# Design review: a minibinder for the anti-sigma F factor antagonist

The target is the anti-sigma F factor antagonist from Clostridiaceae.

Target sequence: MRLNLKTINKTLVITVFGDIDHHSSDEMRERIDRFIDNHSIRNIIFDFTNVNFMDSAGIGVIIGRYRKVSDMDGKVAIVNSRLHVKKLLEISGVHKIVGMYEEMDTAITEM

Starting binder sequence: VKLDKARLLAKLRRIDEALGPSGILTRAFRDNDRFSTVSARILLDAIADAFGDESPELREAIREFREAIEEEEARQ

Modelled complex:
Amino acid sequence: MRLNLKTINKTLVITVFGDIDHHSSDEMRERIDRFIDNHSIRNIIFDFTNVNFMDSAGIGVIIGRYRKVSDMDGKVAIVNSRLHVKKLLEISGVHKIVGMYEEMDTAITEM
Amino acid sequence: VKLDKARLLAKLRRIDEALGPSGILTRAFRDNDRFSTVSARILLDAIADAFGDESPELREAIREFREAIEEEEARQ
Repeated sequence: MRLNLKTINKTLVITVFGDIDHHSSDEMRERIDRFIDNHSIRNIIFDFTNVNFMDSAGIGVIIGRYRKVSDMDGKVAIVNSRLHVKKLLEISGVHKIVGMYEEMDTAITEM
Repeated sequence: VKLDKARLLAKLRRIDEALGPSGILTRAFRDNDRFSTVSARILLDAIADAFGDESPELREAIREFREAIEEEEARQ
């Protein structure tokens, strides 16, 4: 699993390459939180274009980041999730608290 | 056998209270039209992975949610 972290204004764009599971989720949380602590971030976009597999550990990463930004009225969005990942988000109910979009430009506009 | 949603939500609300203000987890579960023990298990595993070590209160609330889910799974 590999991460690319960048900002667009106060939005953190997290591009994930590979699987999100119990083995990779700790590194994801640590790197994302360190980035947020060192930058002025309000909103988060997860770009899941290159995510082949996600389990409940990935749901936990999303919920934890939602909690972190919600005190600032920040938003979380997910972009380009594949069918399996989209179904997991829907079954968990997390799609009720984050935005889900097919395109990055749409997610940025809605932030 | 019909899911005891109210019991699961009550346990989930205790987790939200231990996490702080918000009702995040309660909203995700309550507003999910496709309630099932599968949904609850996914949230439980996610919560335990993300927050299981934050406090004794949270560990206990998570344990109670786990037990309620296991009882529902046995009834199904």

Every structure here, and every gain, loss or tie, is a computed prediction rather than a measurement.

## Step 1: L19P

The binder's Leu19, in helix 1, rests against the target's Arg67 and hydrogen-bonds to it through the backbone. With proline there, the design is far less likely to bind, by the model. No reliable bound arrangement emerges, perhaps because proline distorts the helix. The starting design remains the current lead.

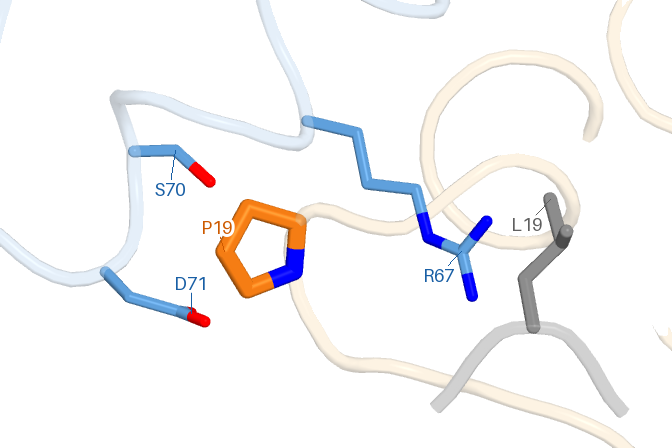
L19P overlaid on the earlier design's pose near Arg67, Ser70 and Asp71, with the old side chain gray, the new one orange and target residues blue. Only one of the repeated predictions is pictured each time, with dashes for its possible hydrogen bonds; a bond that most other predictions lack is treated as absent in the text.

## Step 2: A46Q

Ala46, in the binder's helix 3, sits against the target's Ser56 and Ile59. Glutamine makes the modelled interaction much weaker. The model cannot place the binder with confidence, which suggests there is too little room for a longer side chain.

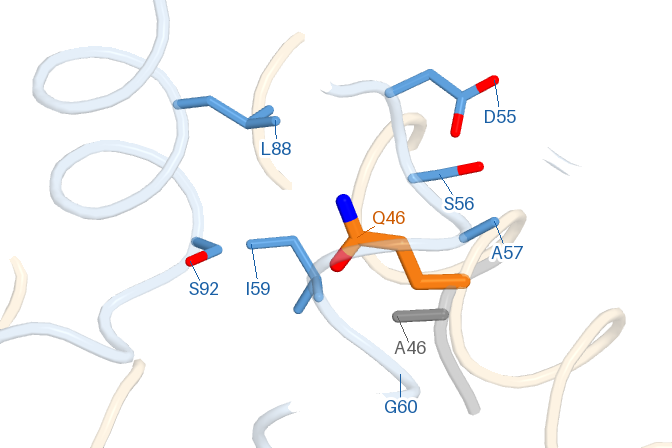
A46Q with the target's Ser56, Ile59, Gly60 and nearby residues.

## Step 3: L19Y

Tyrosine replaces the binder's Leu19, the neighbor of the target's Arg67. The modelled interaction gets weaker. The ring still meets Arg67, but the backbone hydrogen bond disappears and the binder's Phe51 loses touch with that arginine. Tyrosine may disturb how the binder fits around it.

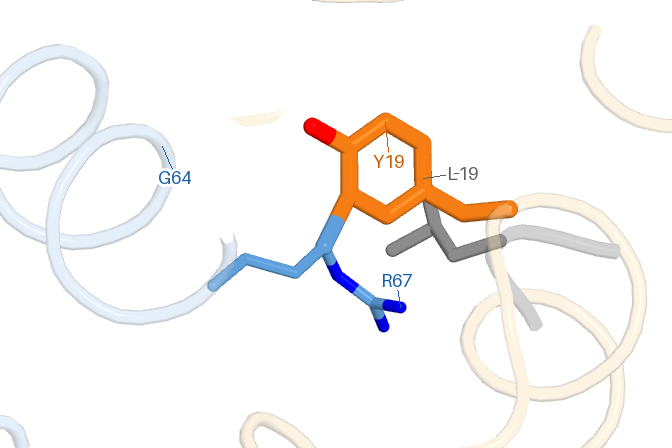
L19Y beside the target's Gly64 and Arg67.

## Step 4: L19K

This mutation trades the same binder leucine, against the target's Arg67, for lysine. By the model, the result is less likely to bind. Lys19 keeps the contact without the backbone hydrogen bond, and its positive charge is probably unwelcome beside an arginine.

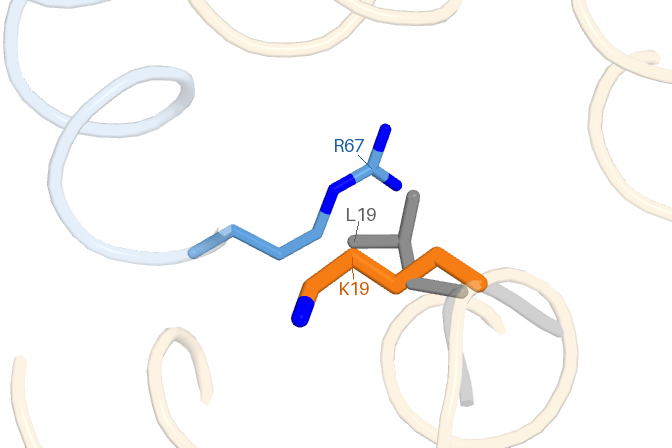
L19K beside the target's Arg67.

## Step 5: D45P

The binder's Asp45, in helix 3, only grazes the target's Ser56. Proline weakens the modelled interaction. It does settle against Ser56, but the binder's Leu25 leaves the target's Ile63, and the target's Ile91 loses a hydrogen bond from the binder's Asn32 and packing from its Ser39. A bent helix could explain such scattered losses.

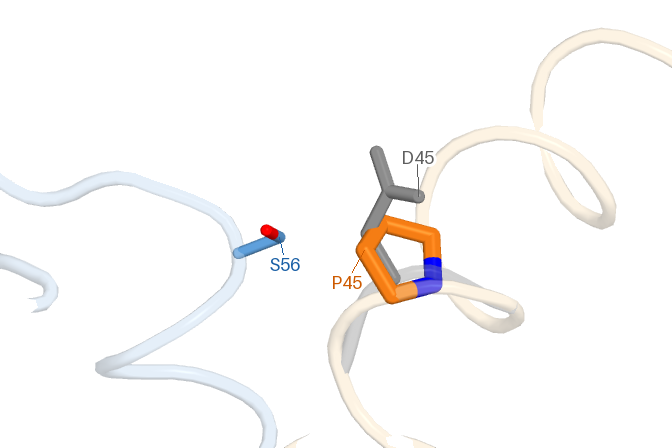
D45P beside the target's Ser56.

## Step 6: I42F

Ile42, in the binder's helix 3, makes hydrophobic contact with the target's Leu88 and Ile91. With phenylalanine, the modelled interaction is weaker. The ring keeps those partners and also reaches the target's Asp55, Ser56, Ile59 and Ser92. The wider contact does not explain the loss, though crowding might.

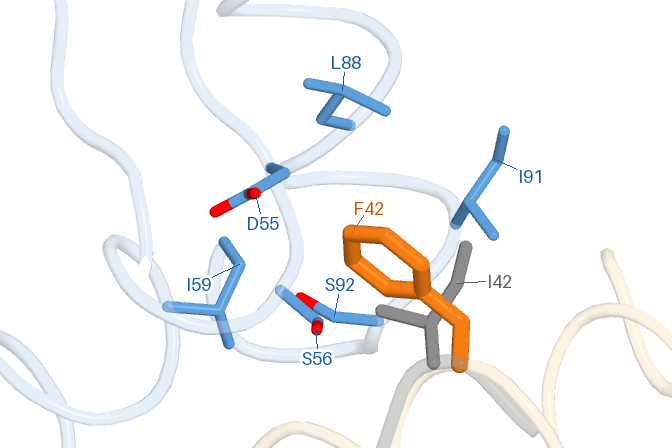
I42F among the target's Asp55, Ser56, Ile59, Leu88, Ile91 and Ser92.

## Step 7: N32R

From a binder loop, Asn32 hydrogen-bonds to the backbone of the target's Ile91 and lies against its Gly93. Arginine leaves the design less likely to bind, by the model. Arg32 finds no lasting partner on the target, so a short polar side chain seems better matched to this exposed backbone.

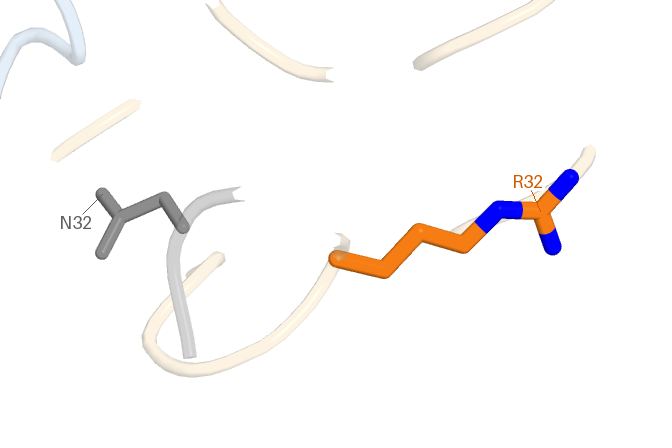
N32R, with the old binder overlaid on the new pose and no target residue near enough to draw.

## Step 8: D31W

The binder's Asp31, in helix 2, touches the target's Lys96 and forms a backbone hydrogen bond with it. The modelled interaction weakens with tryptophan. Trp31 still leans on the lysine, but the hydrogen bond is gone, as is a negative charge that probably suited this positive neighbor.

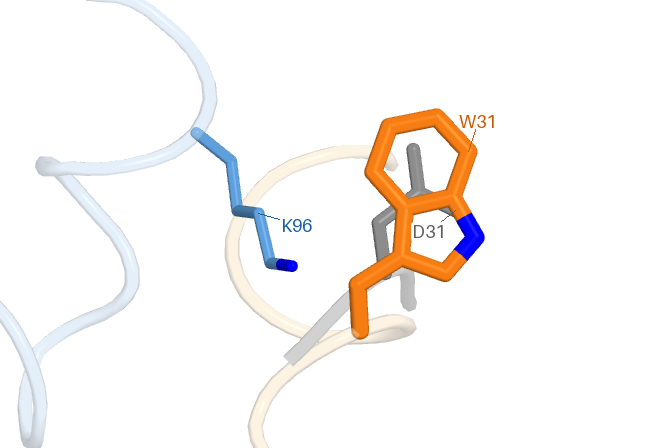
D31W beside the target's Lys96.

## Step 9: S39K

Ser39, in the binder's helix 3, nestles against the target's Ile91 and hydrogen-bonds to its backbone. The lysine variant is much less likely to bind, by the model. Contact with Ile91 survives without the hydrogen bond, and a long, charged side chain probably fits poorly so close to a hydrophobic residue.

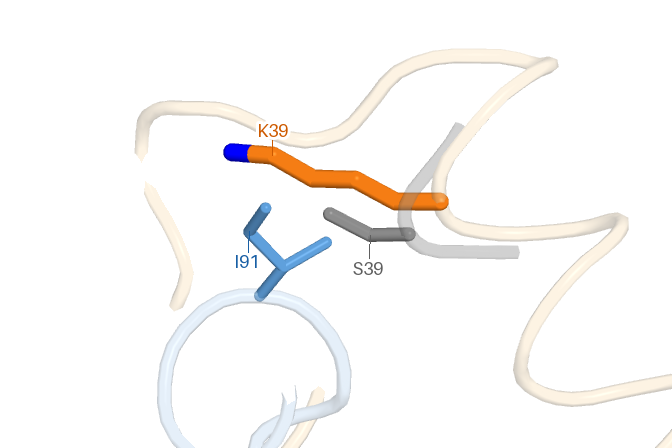
S39K beside the target's Ile91.

## Step 10: R27I

The binder's Arg27, in helix 2, makes only glancing contact with the target's Tyr66. Isoleucine leaves the modelled interaction essentially unchanged. It picks up the target's Ile97, but this hydrophobic contact apparently adds little overall, and the current lead keeps arginine.

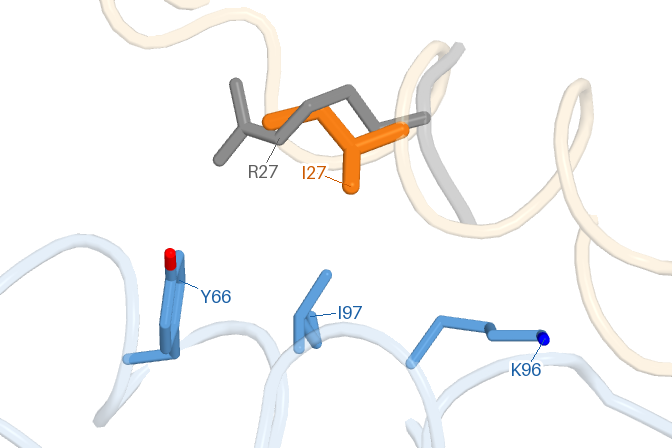
R27I near the target's Tyr66, Lys96 and Ile97.

## Step 11: E54D

Glu54, in a binder loop, forms a salt bridge with the target's Arg67. Shortening it to aspartate gives a weaker modelled interaction. Asp54 holds no stable contact with the target, and the binder's Phe51 also slips off Arg67. The charge is the same, so reach is the likely problem.

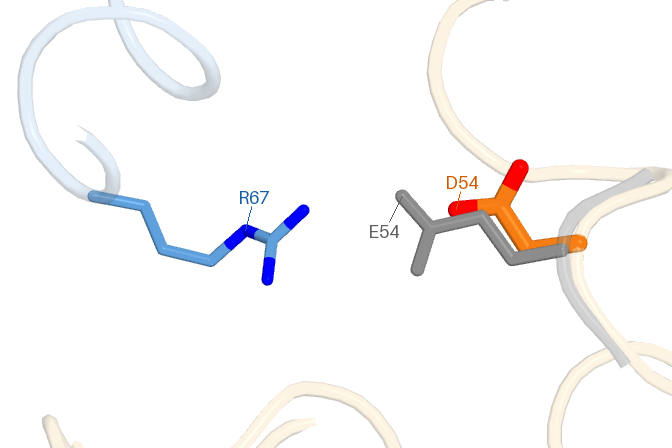
E54D near the target's Arg67.

## Step 12: D49E

On the binder's helix 3, Asp49 touches the target's His22 and Ala57, hydrogen-bonds to the histidine and makes a salt bridge with the target's Arg29. With glutamate, the model rates binding as less likely. Glu49 retains both polar links and adds a hydrogen bond to the target's Ser25, but it also approaches the target's Asp26. Repulsion between the acids may outweigh the extra bond.

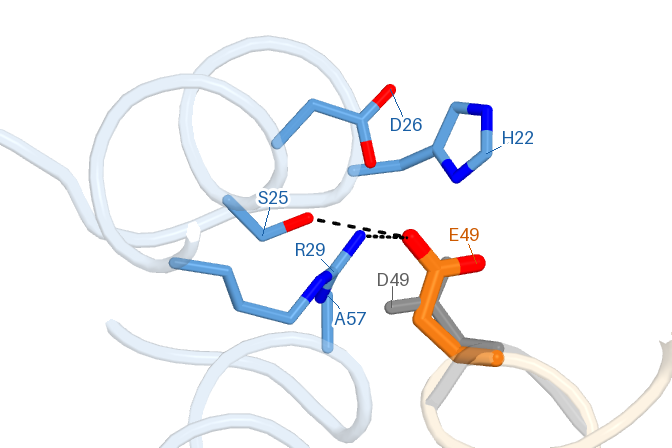
D49E among the target's His22, Ser25, Asp26, Arg29 and Ala57.

## Step 13: I42Y

Tyrosine takes the place of the binder's Ile42, against the target's Leu88 and Ile91. The modelled interaction becomes much weaker. Tyr42 keeps Leu88 but gives up Ile91, reaching the target's Asp55, Ser56 and Ile59 and hydrogen-bonding to the Ser56 backbone. The binder's Asn32 also gains a bond to the backbone of the target's Glu90. Both rings tried here seem too bulky, and the hydroxyl may draw this one further out of place.

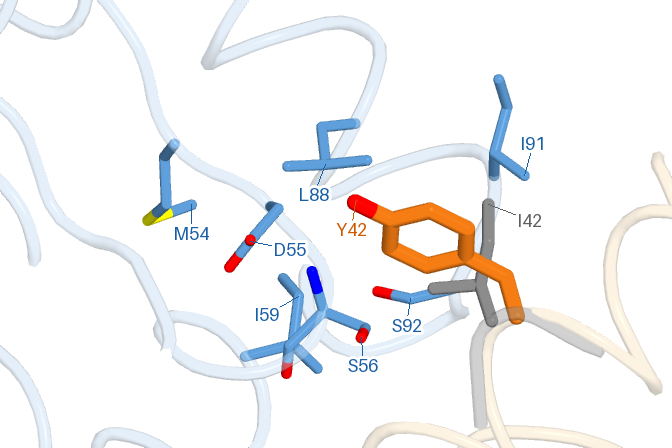
I42Y with the target's Asp55, Ser56, Ile59, Leu88, Ile91 and nearby residues.

## Step 14: D49F

Phenylalanine replaces the binder's Asp49, which hydrogen-bonds to the target's His22, pairs with its Arg29 and touches its Ala57. The modelled interaction gets stronger, and this variant becomes the current lead.

The ring spreads across the target's His22, Ser25, Asp26, Arg29, Ala57 and Gly60, while the residue's backbone hydrogen-bonds to Arg29. Broad packing with no negative charge near Asp26 appears to be worth more than the lost polar links. Nearby, the binder's Ala46 no longer touches the target's Ser56.

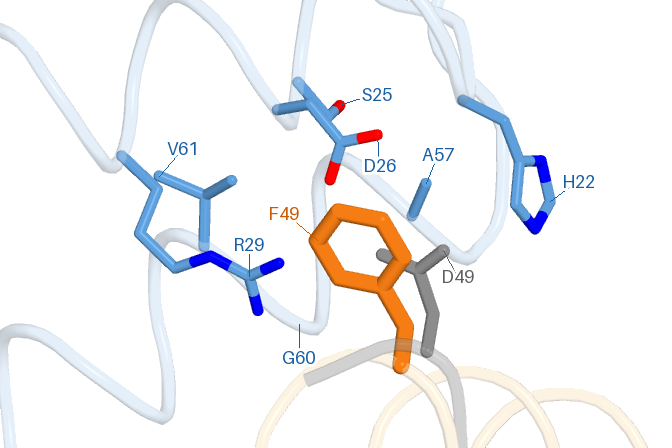
D49F among the target's His22, Ser25, Asp26, Arg29, Ala57, Gly60 and Val61.

## Step 15: F51Y

In the current lead, which carries D49F, Phe51 on helix 3 lies across the target's Ile63, Gly64 and Arg67. Tyrosine makes the design far less likely to bind, by the model. Only the Arg67 contact remains, and the binder also loses its Glu54 salt bridge and its Phe49 backbone hydrogen bond. The hydroxyl probably finds no suitable place and displaces the ring.

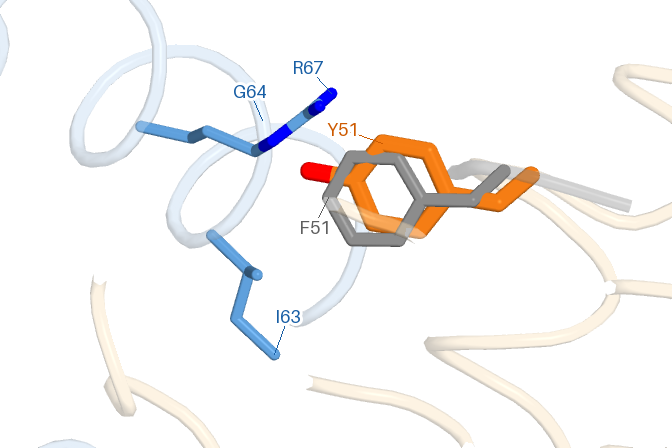
F51Y beside the target's Ile63, Gly64 and Arg67.

## Step 16: F51W

Tryptophan is tried in place of the binder's Phe51, over the target's Ile63, Gly64 and Arg67. The modelled interaction stays about level. Trp51 keeps the same partners, although the binder's Leu25 loses Ile63. The site seems to tolerate a larger ring without rewarding it, and the current lead keeps phenylalanine.

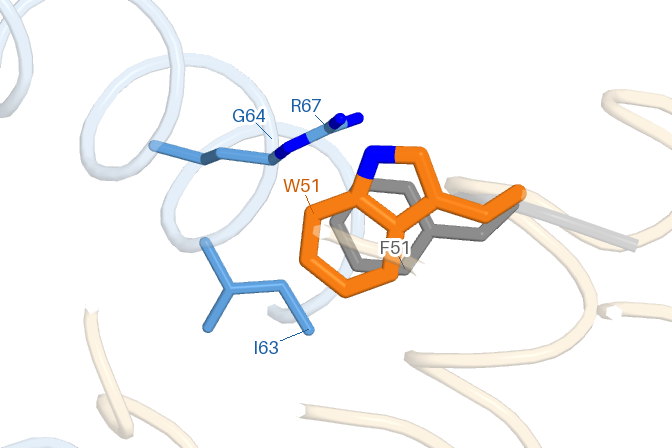
F51W beside the target's Ile63, Gly64 and Arg67.

## Step 17: A46T

The binder's Ala46, now resting on the target's Ile59, becomes threonine. By the model, binding is much less likely. As with glutamine, no dependable complex is predicted, suggesting that even a modestly larger, polar side chain does not fit.

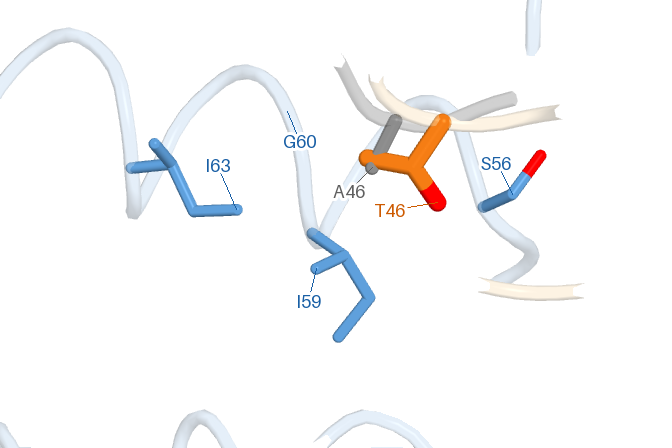
A46T near the target's Ser56, Ile59, Gly60 and Ile63.

## Step 18: L19W

Tryptophan replaces the binder's Leu19, with its packing and backbone hydrogen bond to the target's Arg67. A weaker modelled interaction results. Trp19 preserves both and reaches the target's Ile63. However, the binder's Ile24 shifts from the target's Arg67 to its Ile97, and the binder's Arg27 loses a hydrogen bond to the target's Tyr66. As tyrosine did, the large ring appears to unsettle its neighbors.

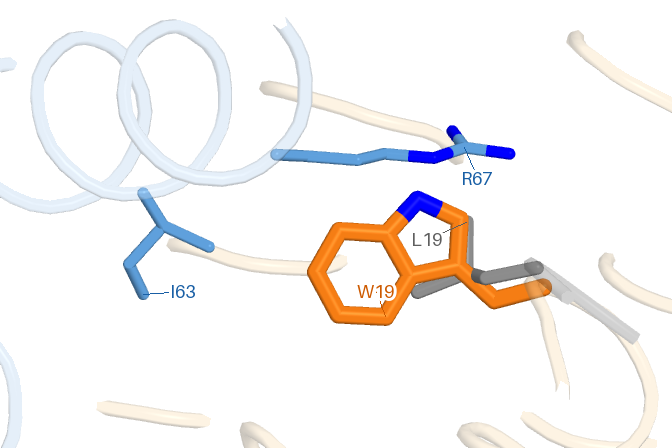
L19W beside the target's Ile63 and Arg67.

## Step 19: A28M

Ala28, in the binder's helix 2, just brushes the target's Gly93, Lys96 and Ile97. With methionine, the design is more likely to bind, by the model, and becomes the current lead.

Met28 packs against the target's Ile63, Gly93, Val94 and Ile97, probably filling a hydrophobic hollow that alanine leaves open. Around it, the binder's Ile24 regains the target's Ile97, its Asp31 recovers the backbone hydrogen bond to the target's Lys96, and its Asn32 adds a bond to the backbone of the target's Glu90.

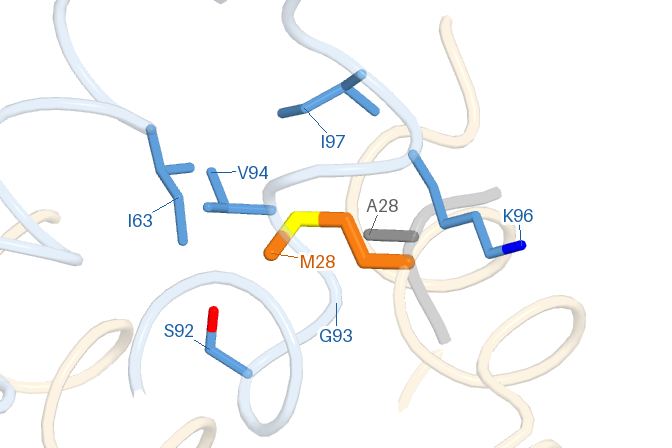
A28M among the target's Ile63, Ser92, Gly93, Val94, Lys96 and Ile97.

## The final design

The best design carries D49F and A28M. Its modelled interaction is much stronger than that of the starting binder, and its interface is predicted with confidence.

Final binder sequence: VKLDKARLLAKLRRIDEALGPSGILTRMFRDNDRFSTVSARILLDAIAFAFGDESPELREAIREFREAIEEEEARQ

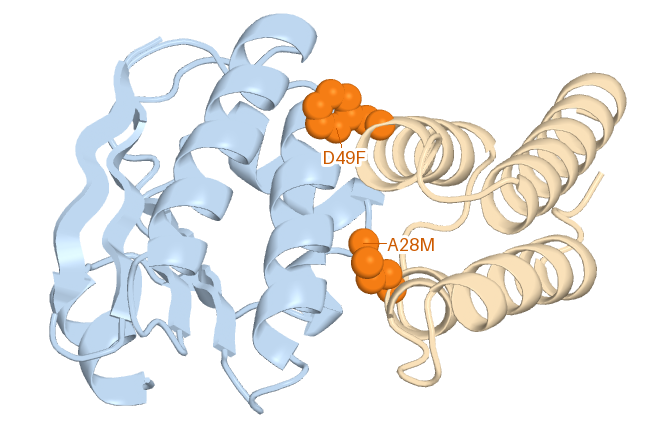
The final complex, with the target pale blue, the binder pale orange and the D49F and A28M side chains as orange spheres.

## What this target wants

The predictions favor hydrophobic side chains sized to each site. On the binder, that means methionine at 28 for the hollow by the target's Ile63, Val94 and Ile97, and phenylalanine at 49 for the surface around the target's His22, Arg29 and Ala57. Binder position 51 takes phenylalanine or tryptophan over the target's Ile63 and Gly64. Aliphatic residues fare best at binder positions 19 and 42: leucine beside the target's Arg67, and isoleucine on its Leu88 and Ile91.

Where the fit looks tight, the model prefers small binder residues, with Ala46 against the target's Ile59 and Ser39 against its Ile91. It also favors keeping the binder's polar contacts: Glu54 with the target's Arg67, Asp31 with its Lys96, and Asn32 with the backbone of its Glu90 and Ile91.

The predictions argue against proline at binder positions 19 and 45, aromatic rings at 19, 31 and 42, long positive side chains at 19, 32 and 39, tyrosine at 51, and enlarging Ala46. They also disfavor an acid that reaches toward the target's Asp26. Extra contacts alone do not ensure a stronger modelled interaction: the gains come where a side chain covers open surface while leaving the binder's other contacts largely in place.